The target was the DUF2489 domain-containing protein of Marinobacter lipolyticus.

Target sequence: MISAISAIVACIATWISYRMYQDNRVLRRNDRIMGLRVRACELHSRASNVLNKFMLAAKFGPEPEADASIMSRYQGMMDITENLDALLVRAASDASNAGLDDMELSLRRIEGELQSNEQRLDLILERI

Starting nanobody sequence, numbered sequentially: QVQLQESGGGLVQPGGSLRLSCAASGSLSGYPLRGWYRQAPGKQREQVATIDNDGFALYADSVKGRFTISRDNAKNTVYLQMNSLKPEDTAVYYCNAYGMGRDGDTDESWGQGTQVTVSS

Computed backbone of the complex, before any changes:
Amino acid sequence: MISAISAIVACIATWISYRMYQDNRVLRRNDRIMGLRVRACELHSRASNVLNKFMLAAKFGPEPEADASIMSRYQGMMDITENLDALLVRAASDASNAGLDDMELSLRRIEGELQSNEQRLDLILERI
Amino acid sequence: QVQLQESGGGLVQPGGSLRLSCAASGSLSGYPLRGWYRQAPGKQREQVATIDNDGFALYADSVKGRFTISRDNAKNTVYLQMNSLKPEDTAVYYCNAYGMGRDGDTDESWGQGTQVTVSS
């Protein structure tokens, strides 16, 4: 036989447990969003470094006049920074799990492109 | 287009030091390369020192170890510390800001120049 006080305590405990579960779900999602935003900021910083390296290569490289290949790659890197800016805006909103999955794939693709450009430009810049 | 103004030039004896300053009219965020060039009478303008947004510095061989480029982004200012000056360093020193405009065009700004004379 459960007293009215015992039933009230059980309902409160159930409600607290439900609130803790919901808060933990929100915290895990917020941690994922923050992790993706930190990664996007890191990639944005790396993209800015690559743009600086393109500028150095364009101005002081073996052919310091406008090299169409270097300038084309500079424009491609500018497009990447615009994509990162858009991803940072999107990550500031409450994105769905599918949206976060798509953002992560985009960041992995961007990182691959950055790494390729970093390696090539480092080789060029060692000769100045 | 940002406007650049040099200061700190003058007359100095061999072995002396000078510090050049280049103040920009606004943010240099659109100009990832900033630097100093010089032109002696009868010679072509030559790069002396360049610093990028990451602090990577590129120096002409003739000034390595004697000159140091630095920046203060809060003041939109670029500095050139010139030590162990030689008569060969006598020139007009120009500040430069260099960036990439739209469609691959360059965007480049020059100061008016400041005279540095190294003479006994």

All structures and binding effects were predicted computationally, and none was measured experimentally.

## Variant 1

The starting nanobody, as the first template, received p.Phe56Met + p.Asp103Gly + p.Glu108Leu. Its CDR2 residue Phe56 had rested on target Leu56, while in CDR3 Asp103 had grazed target Gln75 and Glu108 had formed a salt bridge with target Lys59. In the modelled complex, the variant bound less favorably than the template and was dropped. No reliable pose emerged; losing the aromatic ring or the charge pair may have contributed.

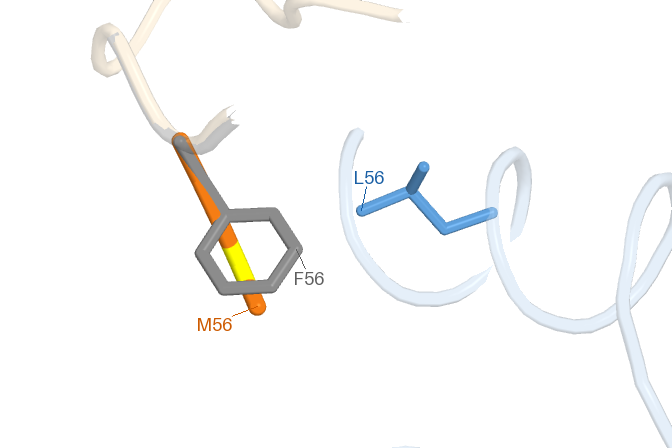
Binder p.Phe56Met near target Leu56, overlaid on the template's pose, with the old side chain gray, the new one orange and the target residue blue. Throughout, dashed lines are the polar contacts of just the one model drawn; the discussion ignores those that don't recur across predictions.

## Variant 2

The edits were p.Asn53His + p.Asp103Thr + p.Asp107Asn. Binder Asn53 (CDR2) and Asp103 had lightly touched target Asn52 and Gln75, respectively, and Asp107 (CDR3) had lacked a steady partner. Predictions suggested that this variant might well bind more tightly, and it became the template.

His53 lay against target Asn52 and hydrogen-bonded to it, while binder Asp52 and Asp54 lost their packing and hydrogen bond there. Target Lys53 gained a salt bridge with binder Asp52 and contact with binder Phe56, and binder Met100 gained a backbone hydrogen bond to target Tyr74. No single edit could be credited from this comparison.

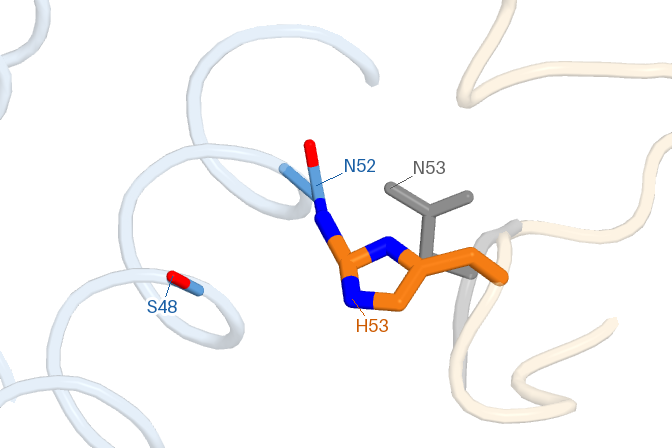
Binder p.Asn53His with target Ser48 and Asn52.

## Variant 3

This variant carried p.Phe56Trp + p.Leu58Tyr + p.Met100Trp. In CDR2, Phe56 had contacted target Lys53, Leu56 and Leu125, and Leu58 had contacted target Phe60 and Ile128. In CDR3, Met100 had nestled among target Met55, Met71 and Tyr74. The edits were predicted to make the nanobody bind far worse and were discarded. The variant could not be placed reliably, perhaps because at least one larger ring crowded these mostly hydrophobic sites.

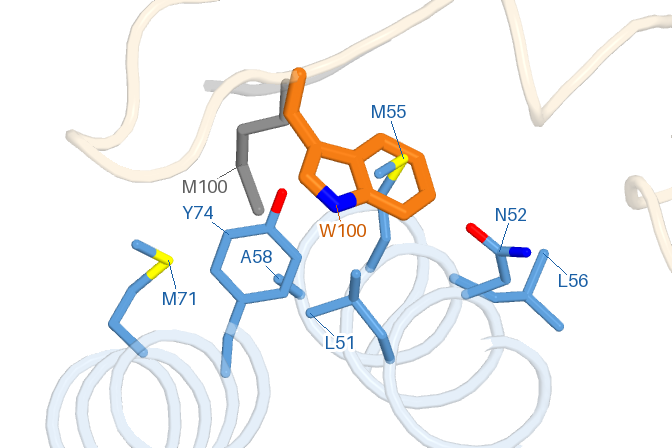
Binder p.Met100Trp, overlaid on the template's pose, with target residues including Met55, Met71 and Tyr74.

## Variant 4

The edit p.Arg102Ile replaced a CDR3 arginine that had formed salt bridges with target Asp79 and Glu82. It appeared highly detrimental to predicted binding and was not kept. No dependable pose was obtained. Isoleucine is short and uncharged, so the loss of pairing with this acidic patch was the likely cause.

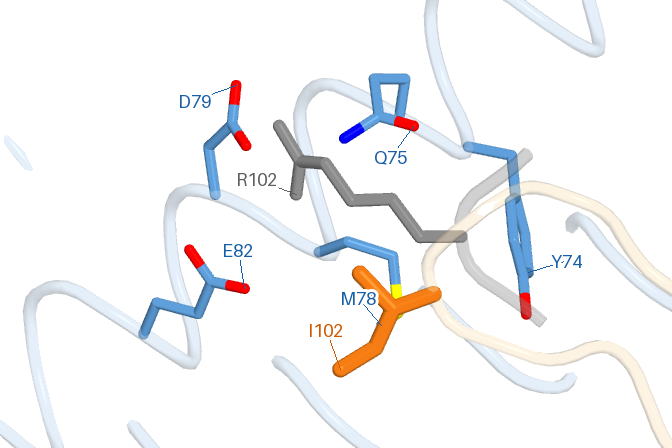
Binder p.Arg102Ile with target Tyr74, Gln75, Met78, Asp79 and Glu82.

## Variant 5

The reversion p.His53Asn removed the CDR2 histidine that had packed against and hydrogen-bonded to target Asn52. Applied to the template, it favored modelled binding and was carried forward.

Asn53 only brushed target Asn52, and binder Met100 gained contact with target Ala58; the local contacts did not explain the improvement. The new template differed from the start only by p.Asp103Thr + p.Asp107Asn, suggesting that one or both had driven the gain in variant 2, possibly by reducing negative charge near the target's acidic patch.

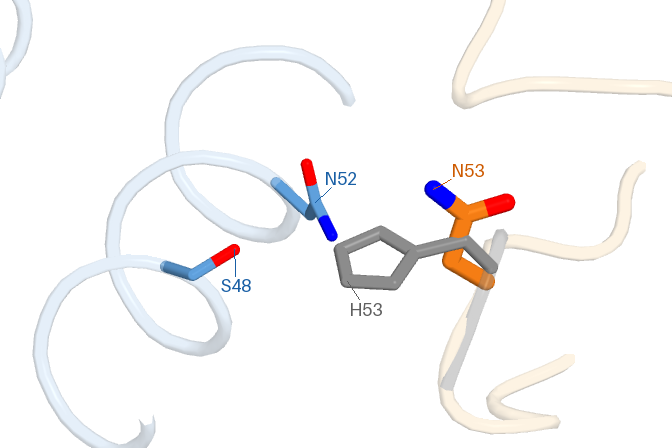
Binder p.His53Asn with target Ser48 and Asn52.

## Variant 6

The edit p.Gly104Pro altered a CDR3 glycine that had skimmed target Met71. Under this edit, predicted affinity fell sharply, and the template stood. The pose was uncertain. Proline restricts the backbone and may have prevented a loop shape that glycine allowed.

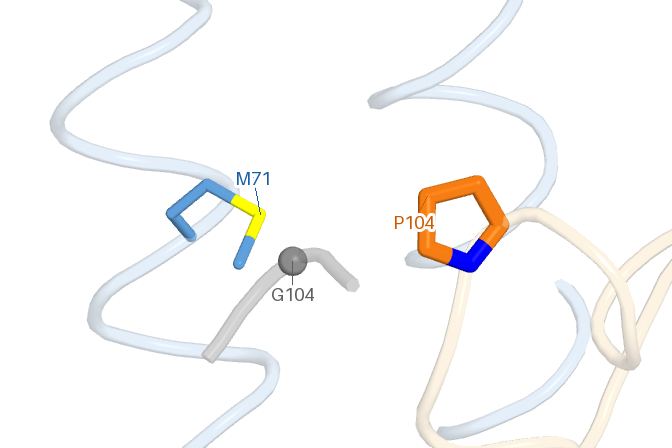
Binder p.Gly104Pro, overlaid on the template's pose, with target Met71.

## Variant 7

The edits were p.Asp52Ala + p.Asn53Thr + p.Asp105Ser. In CDR2, Asp52 had lain against target Asn52 and Lys53, forming a salt bridge with the latter, and Asn53 had grazed target Asn52. Asp105 (CDR3) had made no persistent contact. In the computed complex, the variant bound more favorably than the template and replaced it.

Thr53 hydrogen-bonded to target Asn52, Ala52 scarcely reached target Lys53, and Ser105 had no steady partner. The new bond or the reduced negative charge may have outweighed the lost salt bridge, although the edits were not tested separately.

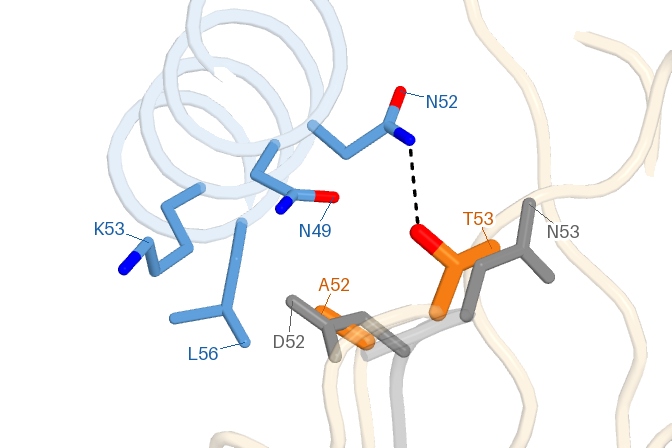
Binder p.Asp52Ala + p.Asn53Thr with target Asn49, Asn52, Lys53 and Leu56.

## Variant 8

This variant combined p.Leu33Tyr + p.Thr50Val + p.Tyr98Trp. Leu33 (CDR1) had contacted target Met55 and Leu56, Thr50 (CDR2) target Phe60, and Tyr98 (CDR3) target Met55 and Lys59. Taken as a whole, it was expected to bind far less tightly and was set aside.

The new residues kept those partners, with Tyr33 adding a hydrogen bond to target Asn52 and Val50 reaching target Leu56. However, binder Pro32 lost its packing against target Asn52 and Met55, as did binder Asp54 against target Asn49. The larger rings may have displaced neighboring contacts.

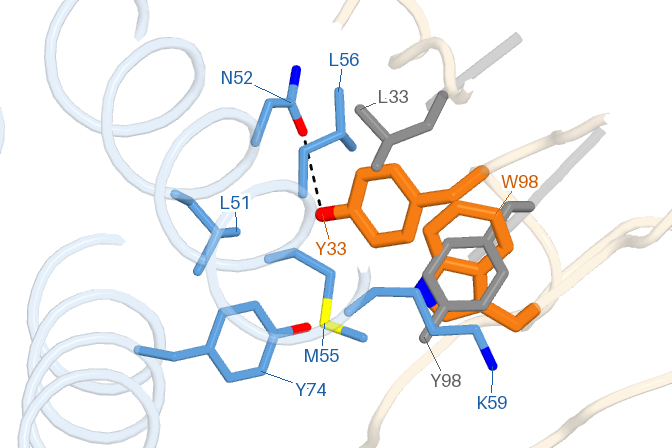
Binder p.Leu33Tyr + p.Tyr98Trp with target residues including Asn52, Met55, Leu56 and Lys59.

## Variant 9

The edit p.Asp54Tyr replaced a CDR2 aspartate that had rested on target Asn49 and formed a salt bridge with target Lys53. It made predicted binding far worse and was rejected. Tyr54 lay against target Ser48 instead, and binder Thr53 lost its hydrogen bond to target Asn52. Removing the charge and adding bulk probably unsettled CDR2.

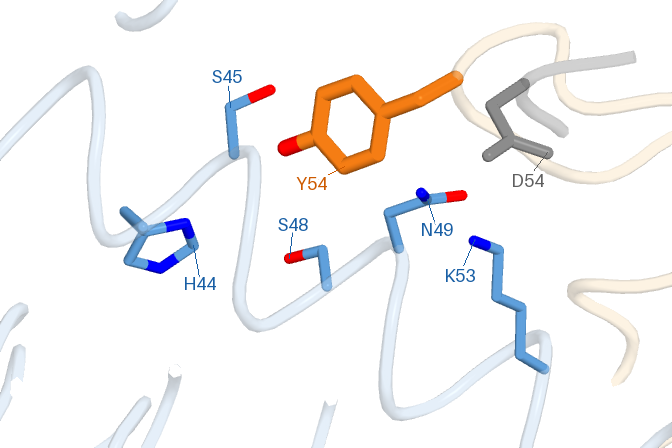
Binder p.Asp54Tyr with target His44, Ser45, Ser48, Asn49 and Lys53.

## Variant 10

The edits were p.Thr50Ala + p.Tyr98Trp + p.Thr103Pro. Binder Thr50 had contacted target Phe60, Tyr98 had contacted target Met55 and Lys59, and Thr103 had brushed target Met71 and Gln75. The combination appeared strongly detrimental to computed binding and was dropped.

The pose shifted: Ala50 met target Leu56 and Phe60, Trp98 exchanged target Met55 for Leu56, and Pro103 had no steady contact. Binder Pro32 lost its packing and Thr53 its hydrogen bond. Trp98, shared with variant 8, was a plausible cause but was never isolated.

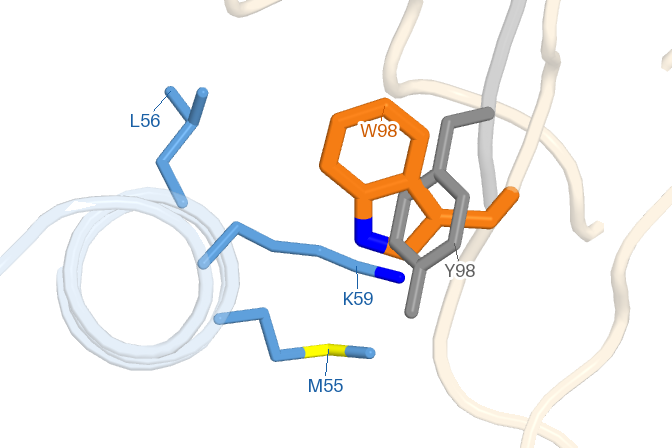
Binder p.Tyr98Trp with target Met55, Leu56 and Lys59.

## Variant 11

This variant carried p.Asp54Asn + p.Tyr98Phe + p.Gly101Arg. Binder Asp54 had engaged target Asn49 and Lys53, Tyr98 had lain on target Met55 and Lys59, and Gly101 (CDR3) had grazed target Tyr74. Applied to the template, the edits strongly disfavored predicted binding and were not retained.

Asn54 hydrogen-bonded to target Asn49 but lacked the salt bridge, Phe98 kept only target Lys59, and Arg101 scarcely touched target Tyr74. As in variant 9, losing the charge at binder position 54 may have mattered.

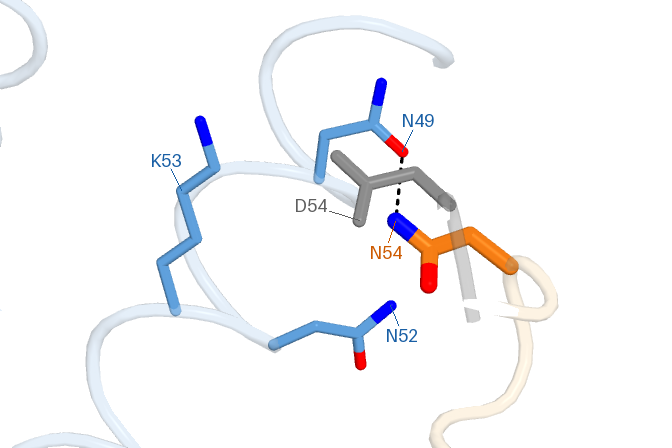
Binder p.Asp54Asn with target Asn49, Asn52 and Lys53.

## Variant 12

The edits were p.Thr53Ser + p.Tyr98Gln + p.Arg102Leu. Binder Thr53 had hydrogen-bonded to target Asn52, and Tyr98 had contacted target Met55 and Lys59. Besides its salt bridges, Arg102 had rested on target Met78 and made a backbone hydrogen bond to target Gln75. Under these edits, modelled affinity dropped steeply, and the template was kept. No trustworthy pose resulted. Judging from variant 4, losing the arginine could have sufficed.

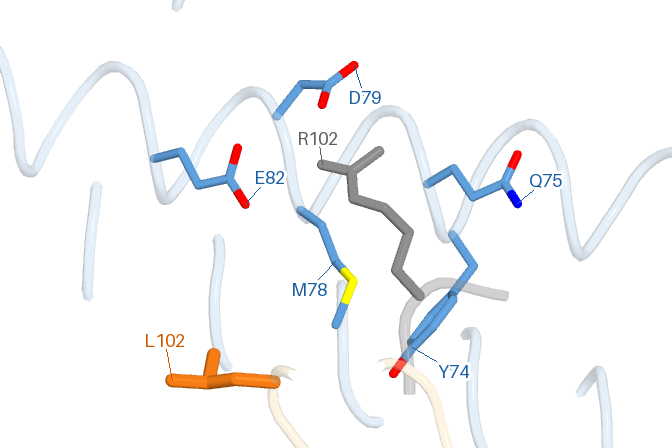
Binder p.Arg102Leu, overlaid on the template's pose, with target Tyr74, Gln75, Met78, Asp79 and Glu82.

## Variant 13

This variant combined p.Leu33Phe + p.Leu58Met + p.Gly101Asp. Binder Leu33 had contacted target Met55 and Leu56, Leu58 had contacted target Leu56, Phe60 and Ile128, and Gly101 had skimmed target Tyr74. In the modelled complex, it bound far less favorably and was discarded. Its placement was unresolved. Crowding at binder position 33 or an added carboxylate near the target's acidic patch may have been responsible.

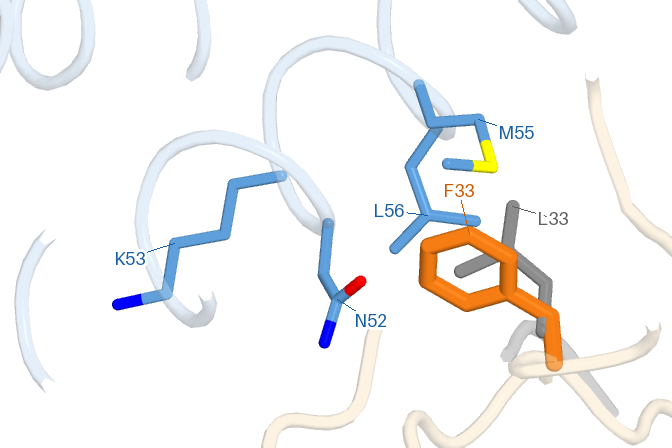
Binder p.Leu33Phe with target Asn52, Lys53, Met55 and Leu56.

## Variant 14

The edits p.Tyr98His + p.Gly101Glu + p.Arg102His all lay in CDR3. Tyr98 had contacted target Met55 and Lys59, Gly101 had brushed target Tyr74, and Arg102 had engaged target Gln75, Met78, Asp79 and Glu82. Taken together, they were predicted to give much looser binding, and the template stood. No pose was dependable. Histidine, shorter and mostly neutral, probably could not replace arginine, and Glu101 may have added repulsion.

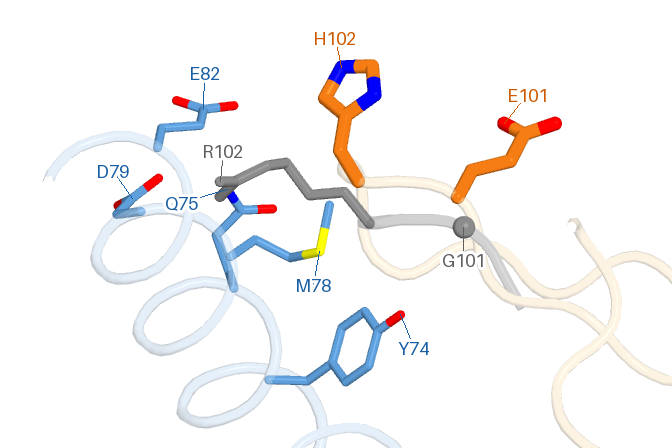
Binder p.Gly101Glu + p.Arg102His with target Tyr74, Gln75, Met78, Asp79 and Glu82.

## Variant 15

The edit p.Thr103Phe replaced a CDR3 threonine that had lightly touched target Met71 and Gln75. It left predicted binding about the same, and the template kept Thr103. Phe103 made the same marginal contacts, suggesting that this position had room for a ring but little surface to bury it against.

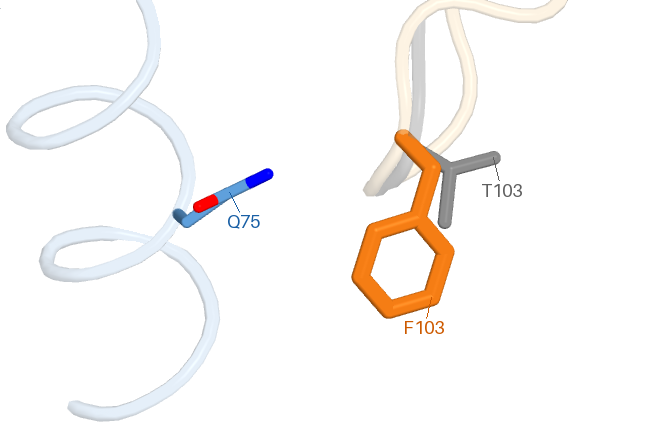
Binder p.Thr103Phe with target Gln75.

## Variant 16

The edits were p.Asp54Gly + p.Arg102Ser + p.Thr103Lys. Binder Asp54 had paired with target Lys53 and Arg102 with target Asp79 and Glu82, while Thr103 had grazed target Met71 and Gln75. The set appeared severely detrimental to modelled binding and was rejected.

Gly54 and Ser102 made only glancing contacts, and Lys103 formed a backbone hydrogen bond to target Gln75. The lost salt bridges probably dominated, and the new lysine did not take them over.

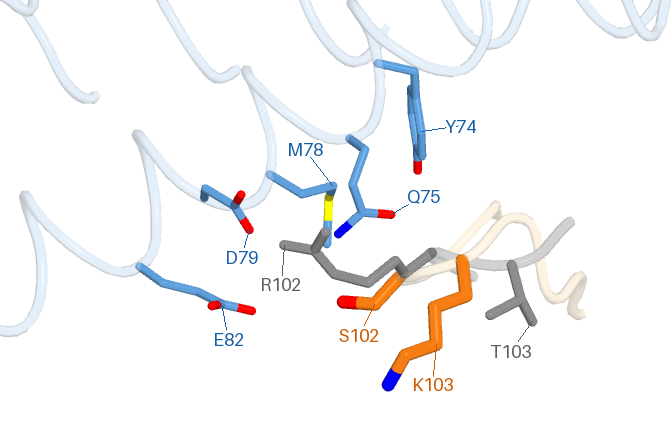
Binder p.Arg102Ser + p.Thr103Lys with target Tyr74, Gln75, Met78, Asp79 and Glu82.

## Variant 17

The edit p.Tyr98Lys removed the CDR3 ring that had lain on target Met55 and Lys59. Applied to the template, it heavily disfavored predicted binding and was not adopted. Lys98 contacted only target Lys59, which gained contact with binder Met100 but lost its salt bridge with binder Glu108. The lysine probably both sacrificed hydrophobic packing and disturbed that charge pair.

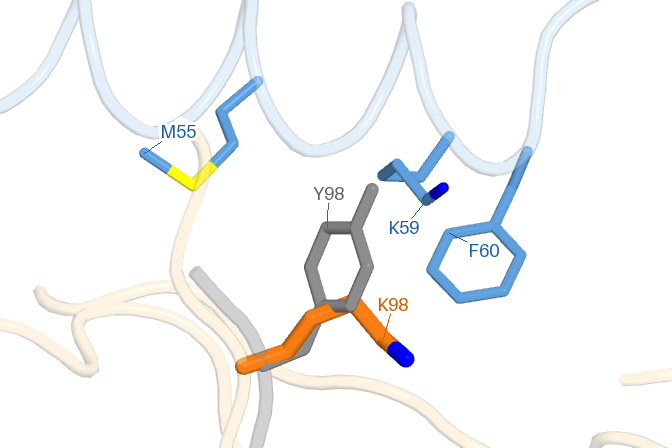
Binder p.Tyr98Lys with target Met55, Lys59 and Phe60.

## Final design and target preferences

The best design was variant 7, carrying p.Asp52Ala + p.Asn53Thr + p.Asp103Thr + p.Asp105Ser + p.Asp107Asn. It was predicted to bind far better than the starting nanobody, with a confidently modelled interface.

Final sequence: QVQLQESGGGLVQPGGSLRLSCAASGSLSGYPLRGWYRQAPGKQREQVATIATDGFALYADSVKGRFTISRDNAKNTVYLQMNSLKPEDTAVYYCNAYGMGRTGSTNESWGQGTQVTVSS

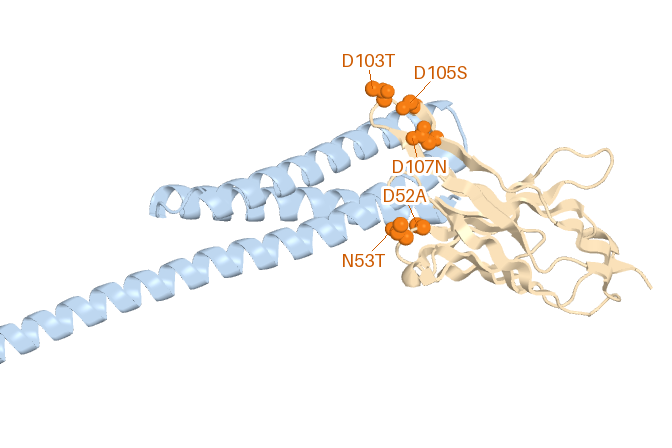
The final complex, with the target pale blue, the binder pale orange and side chains differing from the start shown as orange spheres.

The predictions favored a closely fitted hydrophobic center on this mostly helical site. Binder Pro32, Leu33, Phe56, Leu58 and Tyr98 together covered target Met55, Leu56 and Phe60, with binder Gln47 and Thr50 also meeting that phenylalanine. The flexible binder Met100 reached target Met55, Ala58, Met71 and Tyr74.

Around this center, they favored complementary polar side chains: arginine at 102 for target Asp79 and Glu82, aspartate at 54 for target Lys53, glutamate at 108 for target Lys59, and threonine at 53 for target Asn52. Single edits supported Arg102, Asp54 and Tyr98 most directly, whereas evidence for the other edited interface positions came largely from combinations.

The predictions also favored designs with neutral residues in place of the aspartates at binder positions 52, 103, 105 and 107. They argued against replacing Arg102, Asp54 or Tyr98 and against proline at 104. Less certainly, they disfavored larger rings in the hydrophobic center and charged replacements for binder Gly101.